The target is a bacterial VOC family protein: MACDRIDHIAIPVSDVAQAVSWYRQQFRCAVTYEDATWAMLEFANLRLAFVLPEQHPPHIAFRHPQAATFGPLKTHRDGTRSCYTSDIAGNVIEMLQDEPVN

The starting antibody Fv, with heavy (H:) and light (L:) chains each numbered sequentially: VH: QVQLVQSGAEVRKPGASVTVSCKTSGYTFTKWYIVWVRQAPGQGLEWMGVINPKKGETYFAQKFKGRVTLTRDTSTSTVFMELSSLRSDDTAIYYCARTLGGVDHRSDILTFEFWGQGTLVTVSS VL: DIVMTQSPLSLPVTPGEAASISCRSSQSLESIEVRNALDWYLQKPGQSPQLLIYLVSRRATGVPHRFSGSGSGTEFTLKISRVEAEDVGVYYCMQSFDDPTFGQGTKVEIK

The predicted pose of the binder on its target:
């Protein structure tokens, strides 16, 4: 039985460009998206996002085949569907509707 | 240097249509949204809609649905706003603006970072 | 639509004085996903609007430190610690938690 997938981990930074530059100097990774308030880095085994915590909470995003059971799904600008909730300990998590990639 | 340069002032009669252009430079045209905001004489600011220049997708304020059309020409880095069925209360300065967050940002938050110079559209009989 | 209500609508000031502008939203601008989707813009006489503050409190590039923003939920404030003649114009708050809407504007002028 295959394990479920974590889609990405979003960590807080105070300066997105500075964080992107630092991580690219330390690690071999691809920058798949970057603006003044958000970035996404592609690693071999996961995606690492940077957020400004005053805009968007740090979180872990899980792919789930029934994400809608955790709340109403919102369609984001990148086409993904997800909702945000808290785990039993109060950590913010994103439940991404697991969509097939053809 | 990011610049948004709009077409010149327009005069129209009620019932006509008008198109305002917004030519961009100094950045990658397809990576950020362009929004449209208008300001009637002596009044405040009113958001009209947004275009994703990469995909051509648009979203409009409810008040303007059915009357406003946003299009783009990626070869000239230009956005066009067409407002149809003009009324006298459509007399306003129309601004284009570029967002601070890019088109692939996960959140829907819009911040209007760079603004065009504005285009006066006068609707009178 | 979320209604943004500014006060005062007119603010005559003496140069060197502090100024404070409030902005109230008809509903909270916070959720588990979205935080601080509140901006401030200045429209100087005869000019296009310009971004001053985004995310409630972050100054846009080139904005002097005399401008500061604060607030959360439904209550937001722009402060100018020491008004200068170049600060004359109309100040607008704007939310983008939902479809963007602006406050009515606050006209700051020298008395």
């Amino acid at each position: 039985m295959a394990c479920d997938r974590i889609d990405h981990i979003a960590i807080p930074v105070s300066d997105v460009a500075q964080a992107v530059s630092w991580y690219r100097q330390q690690f071999r990774c691809a920058v798949t998206y970057e603006d003044a308030t958000w970035a996404m880095l592609e690693f071999a085994n996961l995606r690492l996002a940077f957020v400004l915590p005053e805009q968007h909470p740090p979180h872990i995003a899980f792919r789930h085949p029934q994400a809608a059971t955790f709340g109403p799904l919102k369609t984001h600008r990148d086409g993904t569907r997800s909702c945000y909730t808290s785990d039993i300990a109060g950590n913010v998590i994103e439940m991404l509707q697991d969509e097939p990639v053809n | 240097q990011v610049q948004l340069v709009q077409s010149g002032a327009e005069v129209r009669k009620p019932g006509a249509s008008v198109t305002v252009s917004c030519k961009t430079s100094g950045y990658t045209f397809t990576k950020w949204y362009i929004v449209w905001v208008r300001q009637a004489p002596g009044q405040g600011l009113e958001w009209m809609g947004v275009i994703n220049p990469k995909k051509g997708e648009t979203y409009f304020a409810q008040k303007f649905k059915g009357r406003v059309t946003l299009t783009r020409d990626t070869s000239t880095s230009t956005v066009f706003m067409e407002l149809s069925s003009l009324r006298s209360d459509d007399t306003a300065i129309y601004y284009c603006a570029r967002t601070l967050g890019g088109v692939d940002h996960r959140s829907d938050i819009l911040t209007f970072e760079f603004w065009g110079q504005g285009t006066l559209v006068t609707v009178s009989s | 639509d979320i209604v943004m209500t500014q006060s005062p609508l007119s603010l005559p000031v003496t140069p060197g004085e502090a100024a404070s502008i409030s902005c109230r939203s008809s509903q909270s601008l916070e959720s588990i996903e979205v935080r601080n989707a509140l901006d401030w813009y200045l429209q100087k006489p005869g000019q296009s609007p310009q971004l001053l503050i985004y995310l409630v409190s972050r100054r846009a590039t080139g904005v002097p430190h005399r401008f500061s923003g604060s607030g959360s939920g439904t209550e937001f404030t722009l402060k100018i610690s020491r008004v200068e003649a170049e600060d004359v114009g109309v100040y607008y708050c704007m939310q983008s938690f939902d479809d963007p809407t602006f406050g009515q504007g606050t006209k700051v002028e020298i008395k």

All structures and outcomes here are computed rather than measured, with each change judged from the predicted interface.

The first design changes H:aspartate 108 to glutamine and L:glutamate 33 to glutamine. Both acids form salt bridges with the target's Lys74, and H:Asp108 also pairs with Arg77 (target residues carry no prefix). Predicted binding is reduced, so the starting sequence remains the template for further changes. L:Gln33 keeps a backbone hydrogen bond to His56, but the salt bridges vanish, suggesting that this basic patch needs negative partners.

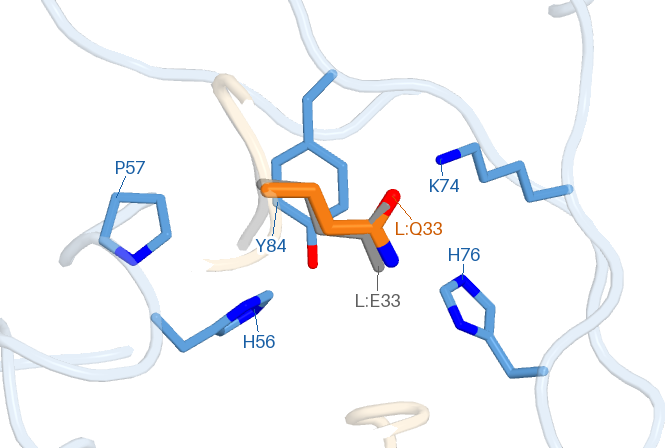
L:glutamate 33 to glutamine, with the old side chain gray, the new one orange, and target residues, including His56 and Lys74, blue. In every panel, a dashed line is a polar contact in that particular model; only those that persist from model to model count as bonds in the text.

Next come H:glycine 101 to asparagine and H:aspartate 104 to glycine, both in CDR-H3. The original glycine grazes Tyr33 and Asp35, while the aspartate rests against Tyr33. The design comes out ahead in the prediction and becomes the template. Both new residues make only glancing contacts, which do not explain the gain.

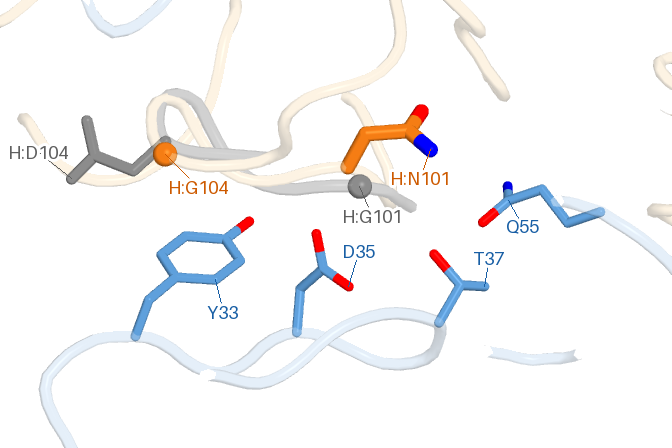
H:glycine 101 to asparagine and H:aspartate 104 to glycine, near Tyr33 and Asp35.

H:leucine 100 to phenylalanine is paired with L:isoleucine 32 to threonine. The leucine touches Ala36, and the isoleucine lies against Tyr84, Thr85 and Val92. This design scores below the template and is dropped. H:Phe100 also reaches Thr37, but L:Thr32 only brushes Pro57 and Tyr84, so lost hydrophobic packing is a plausible cause.

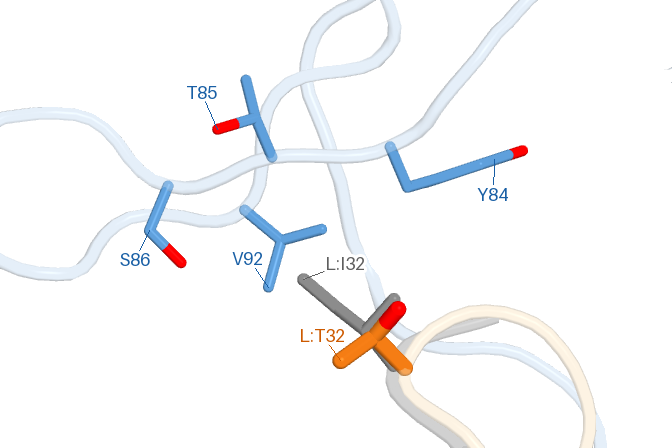
L:isoleucine 32 to threonine, beside Tyr84, Thr85 and Val92.

The next substitutions are H:valine 103 to proline and H:histidine 105 to asparagine. The valine hardly meets the target, whereas the histidine sits against Tyr33, Asp35 and Trp38 and hydrogen-bonds to Thr37 and Gln55. The pair is predicted to stabilize the complex and is kept. H:Asn105 retains the packing and bonds to Asp35 and Thr37. Its compact amide may fit better, and proline may stiffen the loop, but their effects cannot be separated.

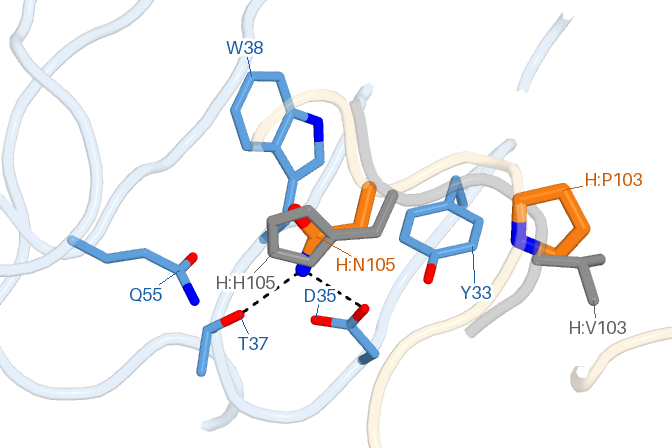
H:valine 103 to proline and H:histidine 105 to asparagine, near Asp35, Thr37 and Trp38.

In CDR-L1, L:arginine 35 to glutamate accompanies L:asparagine 36 to aspartate. The old residues hydrogen-bond to the backbones of Pro53 and Glu54, respectively. Predicted binding is greatly reduced, and the template stands. Those bonds disappear, and the new carboxylates are probably repelled by Glu54.

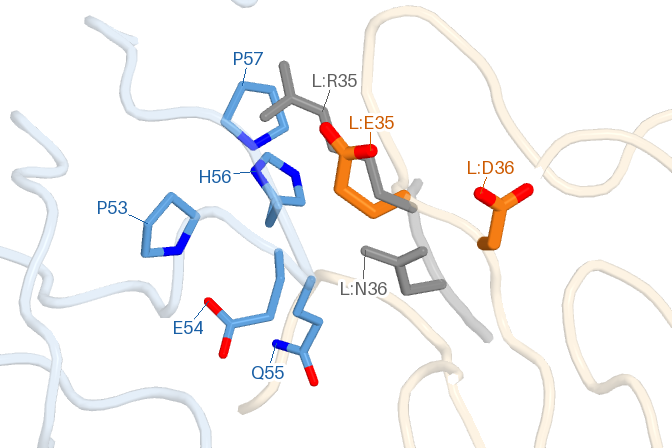
L:arginine 35 to glutamate and L:asparagine 36 to aspartate, along Pro53, Glu54 and Gln55.

Another design takes H:glycine 104 to aspartate and H:arginine 106 to proline. The glycine skims Tyr33 and Trp38. The arginine lies against Trp38, hydrogen-bonds to His76 and Thr80, and forms salt bridges with Asp78 and Glu94. The design comes out behind in the prediction and is set aside. H:Asp104 leans on Tyr33, while H:Pro106 keeps the Trp38 contact but loses the salt bridges, a likely cost.

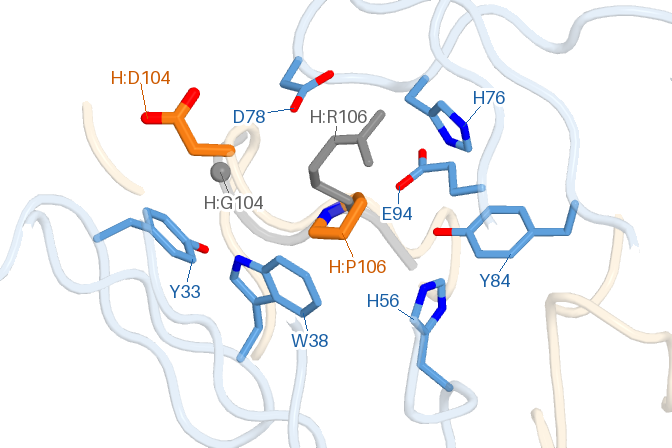
H:glycine 104 to aspartate and H:arginine 106 to proline, near Tyr33, Asp78 and Glu94.

H:isoleucine 109 to threonine comes with L:phenylalanine 97 to leucine. The isoleucine touches Gln55, while the phenylalanine, in CDR-L3, has no lasting target contact. Predicted binding is improved, and both enter the template. H:Thr109 and nearby H:Ser107 now hydrogen-bond to Gln55, whose amide plausibly prefers hydroxyl partners. L:Leu97 stays off the interface, though it could contribute indirectly.

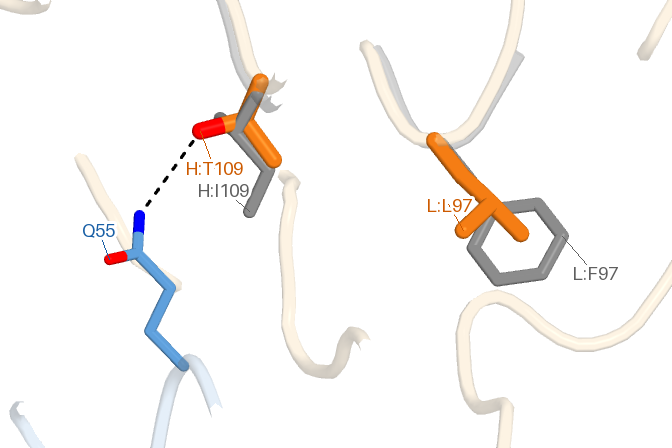
H:isoleucine 109 to threonine and L:phenylalanine 97 to leucine, shown with Gln55.

The following design combines H:glycine 104 to aspartate with L:glutamate 33 to glycine. H:Gly104 has little contact, while the glutamate pairs with Lys74 and rests on Tyr84. The substitutions are predicted to destabilize the complex and are discarded. H:Asp104 meets Tyr33, and L:Gly33 keeps only the backbone bond to His56. Losing both charge and packing probably matters.

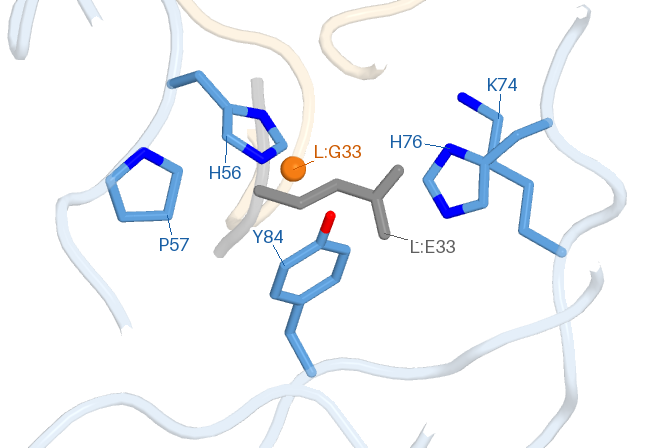
L:glutamate 33 to glycine, near His56, Lys74 and Tyr84.

H:arginine 106 to tyrosine changes the partner of Asp78 and Glu94, while L:glutamate 33 to serine changes that of Lys74. The design scores far below the template, which is retained. H:Tyr106 hydrogen-bonds to His8 and His59 and nestles among Trp38, Ala49 and Val51. These contacts apparently cannot repay the salt bridges lost at both positions.

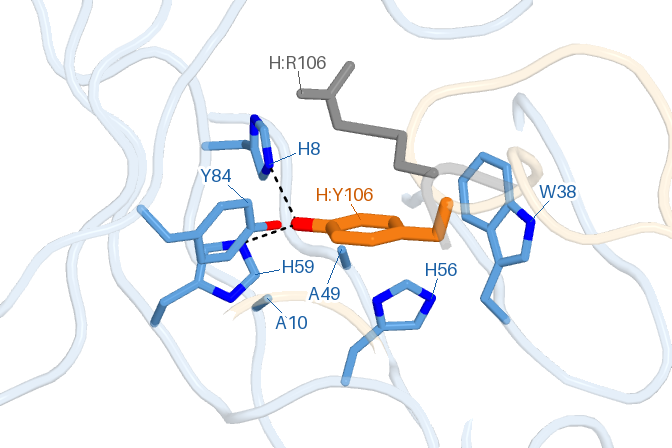
H:arginine 106 to tyrosine, among His8, Trp38, Ala49 and His59.

Next are H:glycine 104 to isoleucine and H:threonine 109 to proline. The glycine lightly touches Tyr33 and Trp38, and the threonine bonds to Gln55. Predicted binding is sharply reduced, so neither is kept. H:Ile104 presses against Tyr33 and Asp78, while H:Pro109 trades the Gln55 hydrogen bond for a backbone bond to Arg77. H:Asp108 loses its packing against His76, hinting that the loop is distorted.

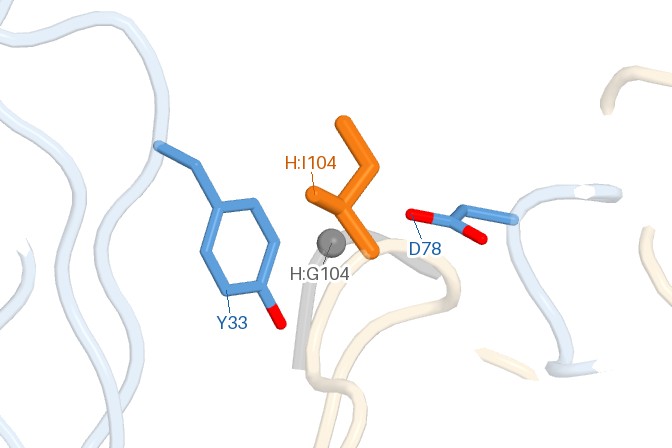
H:glycine 104 to isoleucine, beside Tyr33 and Asp78.

H:glycine 104 to phenylalanine, at the same lightly engaged position, is tried with L:glutamate 33 to proline, opposite Lys74. The prediction puts this design behind, and the template stays. H:Phe104 contacts Tyr33 and Asp78. L:Pro33 loses the salt bridge and the backbone bond to His56, and L:Ile32 leaves Tyr84 and Thr85, suggesting that proline reshapes CDR-L1.

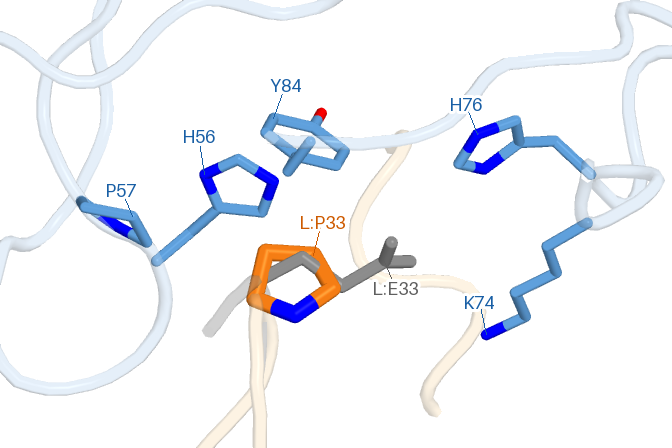
L:glutamate 33 to proline, near His56, Pro57, Lys74 and Tyr84.

H:arginine 106 to glutamate is combined with L:arginine 58 to isoleucine. The former arginine bridges Asp78 and Glu94; the latter, in CDR-L2, pairs with Glu54, touches Leu52 and bonds to the Ser14 backbone. The design is predicted to destabilize the complex and is dropped. H:Glu106 sits near the like-charged Glu94, and L:Ile58 merely grazes Leu52. Both acidic sites probably favor a positive partner.

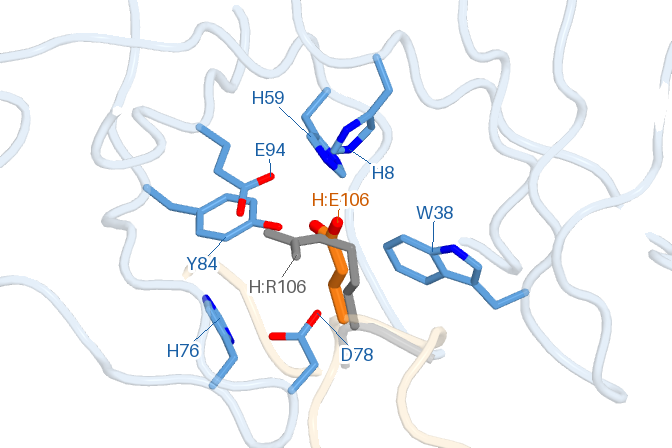
H:arginine 106 to glutamate, near Trp38, Asp78 and Glu94.

Then come H:glycine 102 to leucine and H:leucine 110 to glutamate. The glycine makes backbone hydrogen bonds to Tyr33 and Asp35, and the leucine lies along Arg77. This design comes out far behind in the prediction and is not adopted. H:Leu102 keeps those bonds and adds packing, and H:Glu110 gains a salt bridge with Arg77, so local contacts do not explain the result. The loop may shift, since H:Arg106 loses its backbone bond to His76.

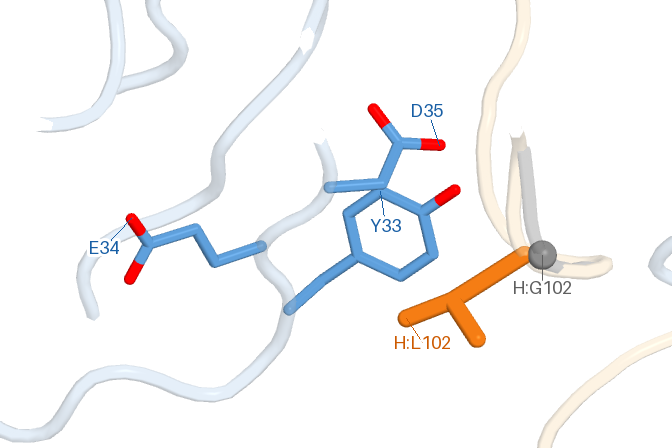
H:glycine 102 to leucine, beside Tyr33, Glu34 and Asp35.

H:glycine 104 to aspartate now accompanies L:glutamate 33 to alanine. In the template, the glycine skims Tyr33 and the glutamate engages Lys74. Predicted binding is reduced, and neither is carried forward. L:Ala33 retains His56 and Tyr84 but lacks the salt bridge, while H:Asp104 approaches Asp78. Lost attraction and added repulsion may both contribute.

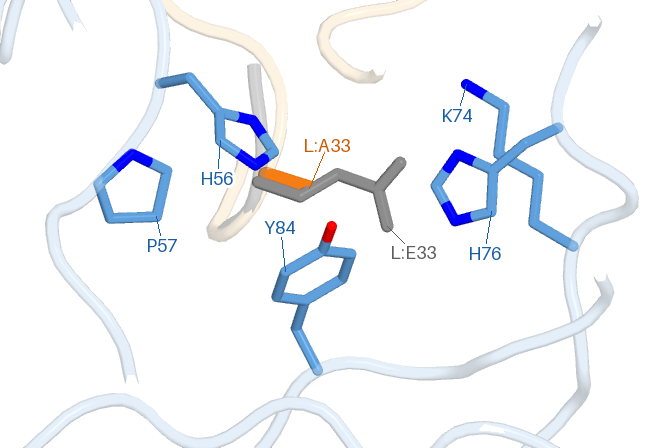
L:glutamate 33 to alanine, near His56, Lys74 and Tyr84.

H:glycine 104 to aspartate, beside Tyr33, is also paired with H:serine 107 to valine. The serine hydrogen-bonds to Gln55. The design scores below the template and is set aside. H:Asp104 again rests on Tyr33, and H:Val107 contacts Gln55 and His56 without that bond, so the missing hydroxyl may share the blame with the added acid.

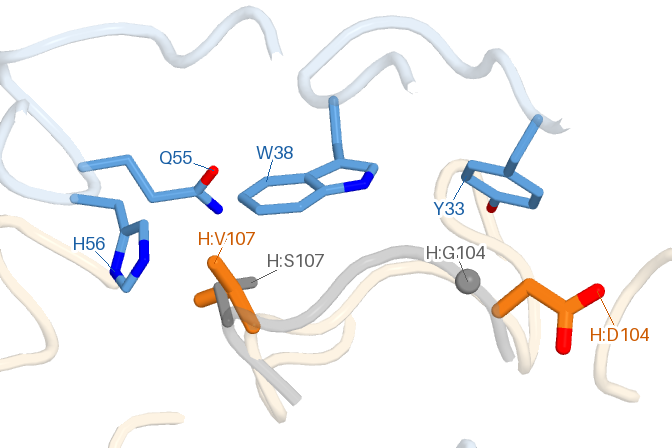
H:glycine 104 to aspartate and H:serine 107 to valine, near Tyr33, Gln55 and His56.

H:asparagine 105 to proline joins L:glutamate 33 to alanine. The asparagine bonds to Asp35 and Thr37, and the glutamate pairs with Lys74. These changes are predicted to destabilize the complex severely and are discarded. L:Ala33 loses the salt bridge, H:Pro105 touches only Trp38, and neighboring H:Arg106 loses its bonds to Asp78 and Thr80. Proline probably disturbs the loop beyond its own position.

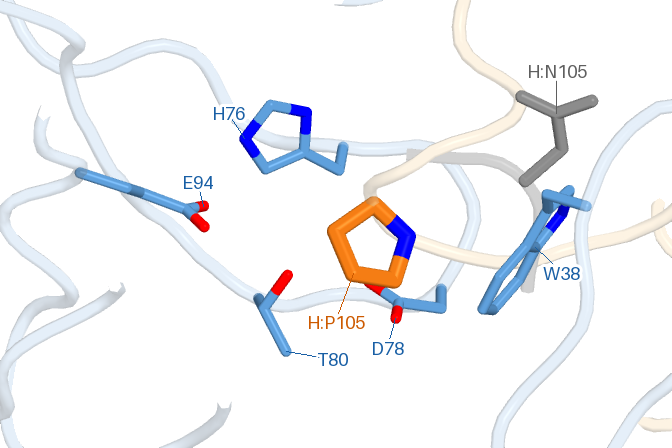
H:asparagine 105 to proline near Trp38, Asp78 and Thr80, with the old binder overlaid on the new pose.

The best design scores far above the start in the prediction. It carries H:Asn101, H:Pro103, H:Gly104, H:Asn105, H:Thr109 and L:Leu97: VH: QVQLVQSGAEVRKPGASVTVSCKTSGYTFTKWYIVWVRQAPGQGLEWMGVINPKKGETYFAQKFKGRVTLTRDTSTSTVFMELSSLRSDDTAIYYCARTLNGPGNRSDTLTFEFWGQGTLVTVSS VL: DIVMTQSPLSLPVTPGEAASISCRSSQSLESIEVRNALDWYLQKPGQSPQLLIYLVSRRATGVPHRFSGSGSGTEFTLKISRVEAEDVGVYYCMQSLDDPTFGQGTKVEIK

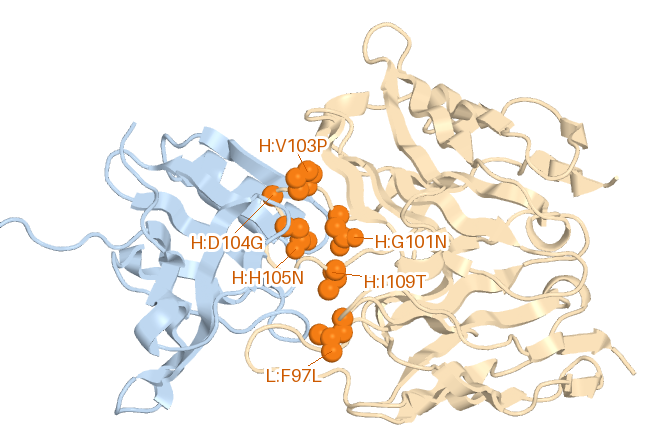
The final complex, with the target pale blue, the binder pale orange, and side chains differing from the start as orange spheres.

Because substitutions come in pairs, preferences at single positions remain inferences. The predictions chiefly favor complementary charges: H:Arg106 against Asp78 and Glu94, H:Asp108 and L:Glu33 against Lys74, and L:Arg58 against Glu54. They also favor compact hydrogen-bonding side chains, with H:Asn105 facing Asp35 and Thr37, and H:Ser107 and H:Thr109 facing Gln55. Hydrophobic L:Ile32 appears to suit Tyr84 and Thr85, and glycine is preferred at H:102 and H:104.

The predictions disfavor acids at L:35 and L:36, trading salt bridges for extra packing, and proline in place of the polar residues at H:105, H:106, H:109 or L:33. Proline is accommodated at H:103, where there is little target contact to lose.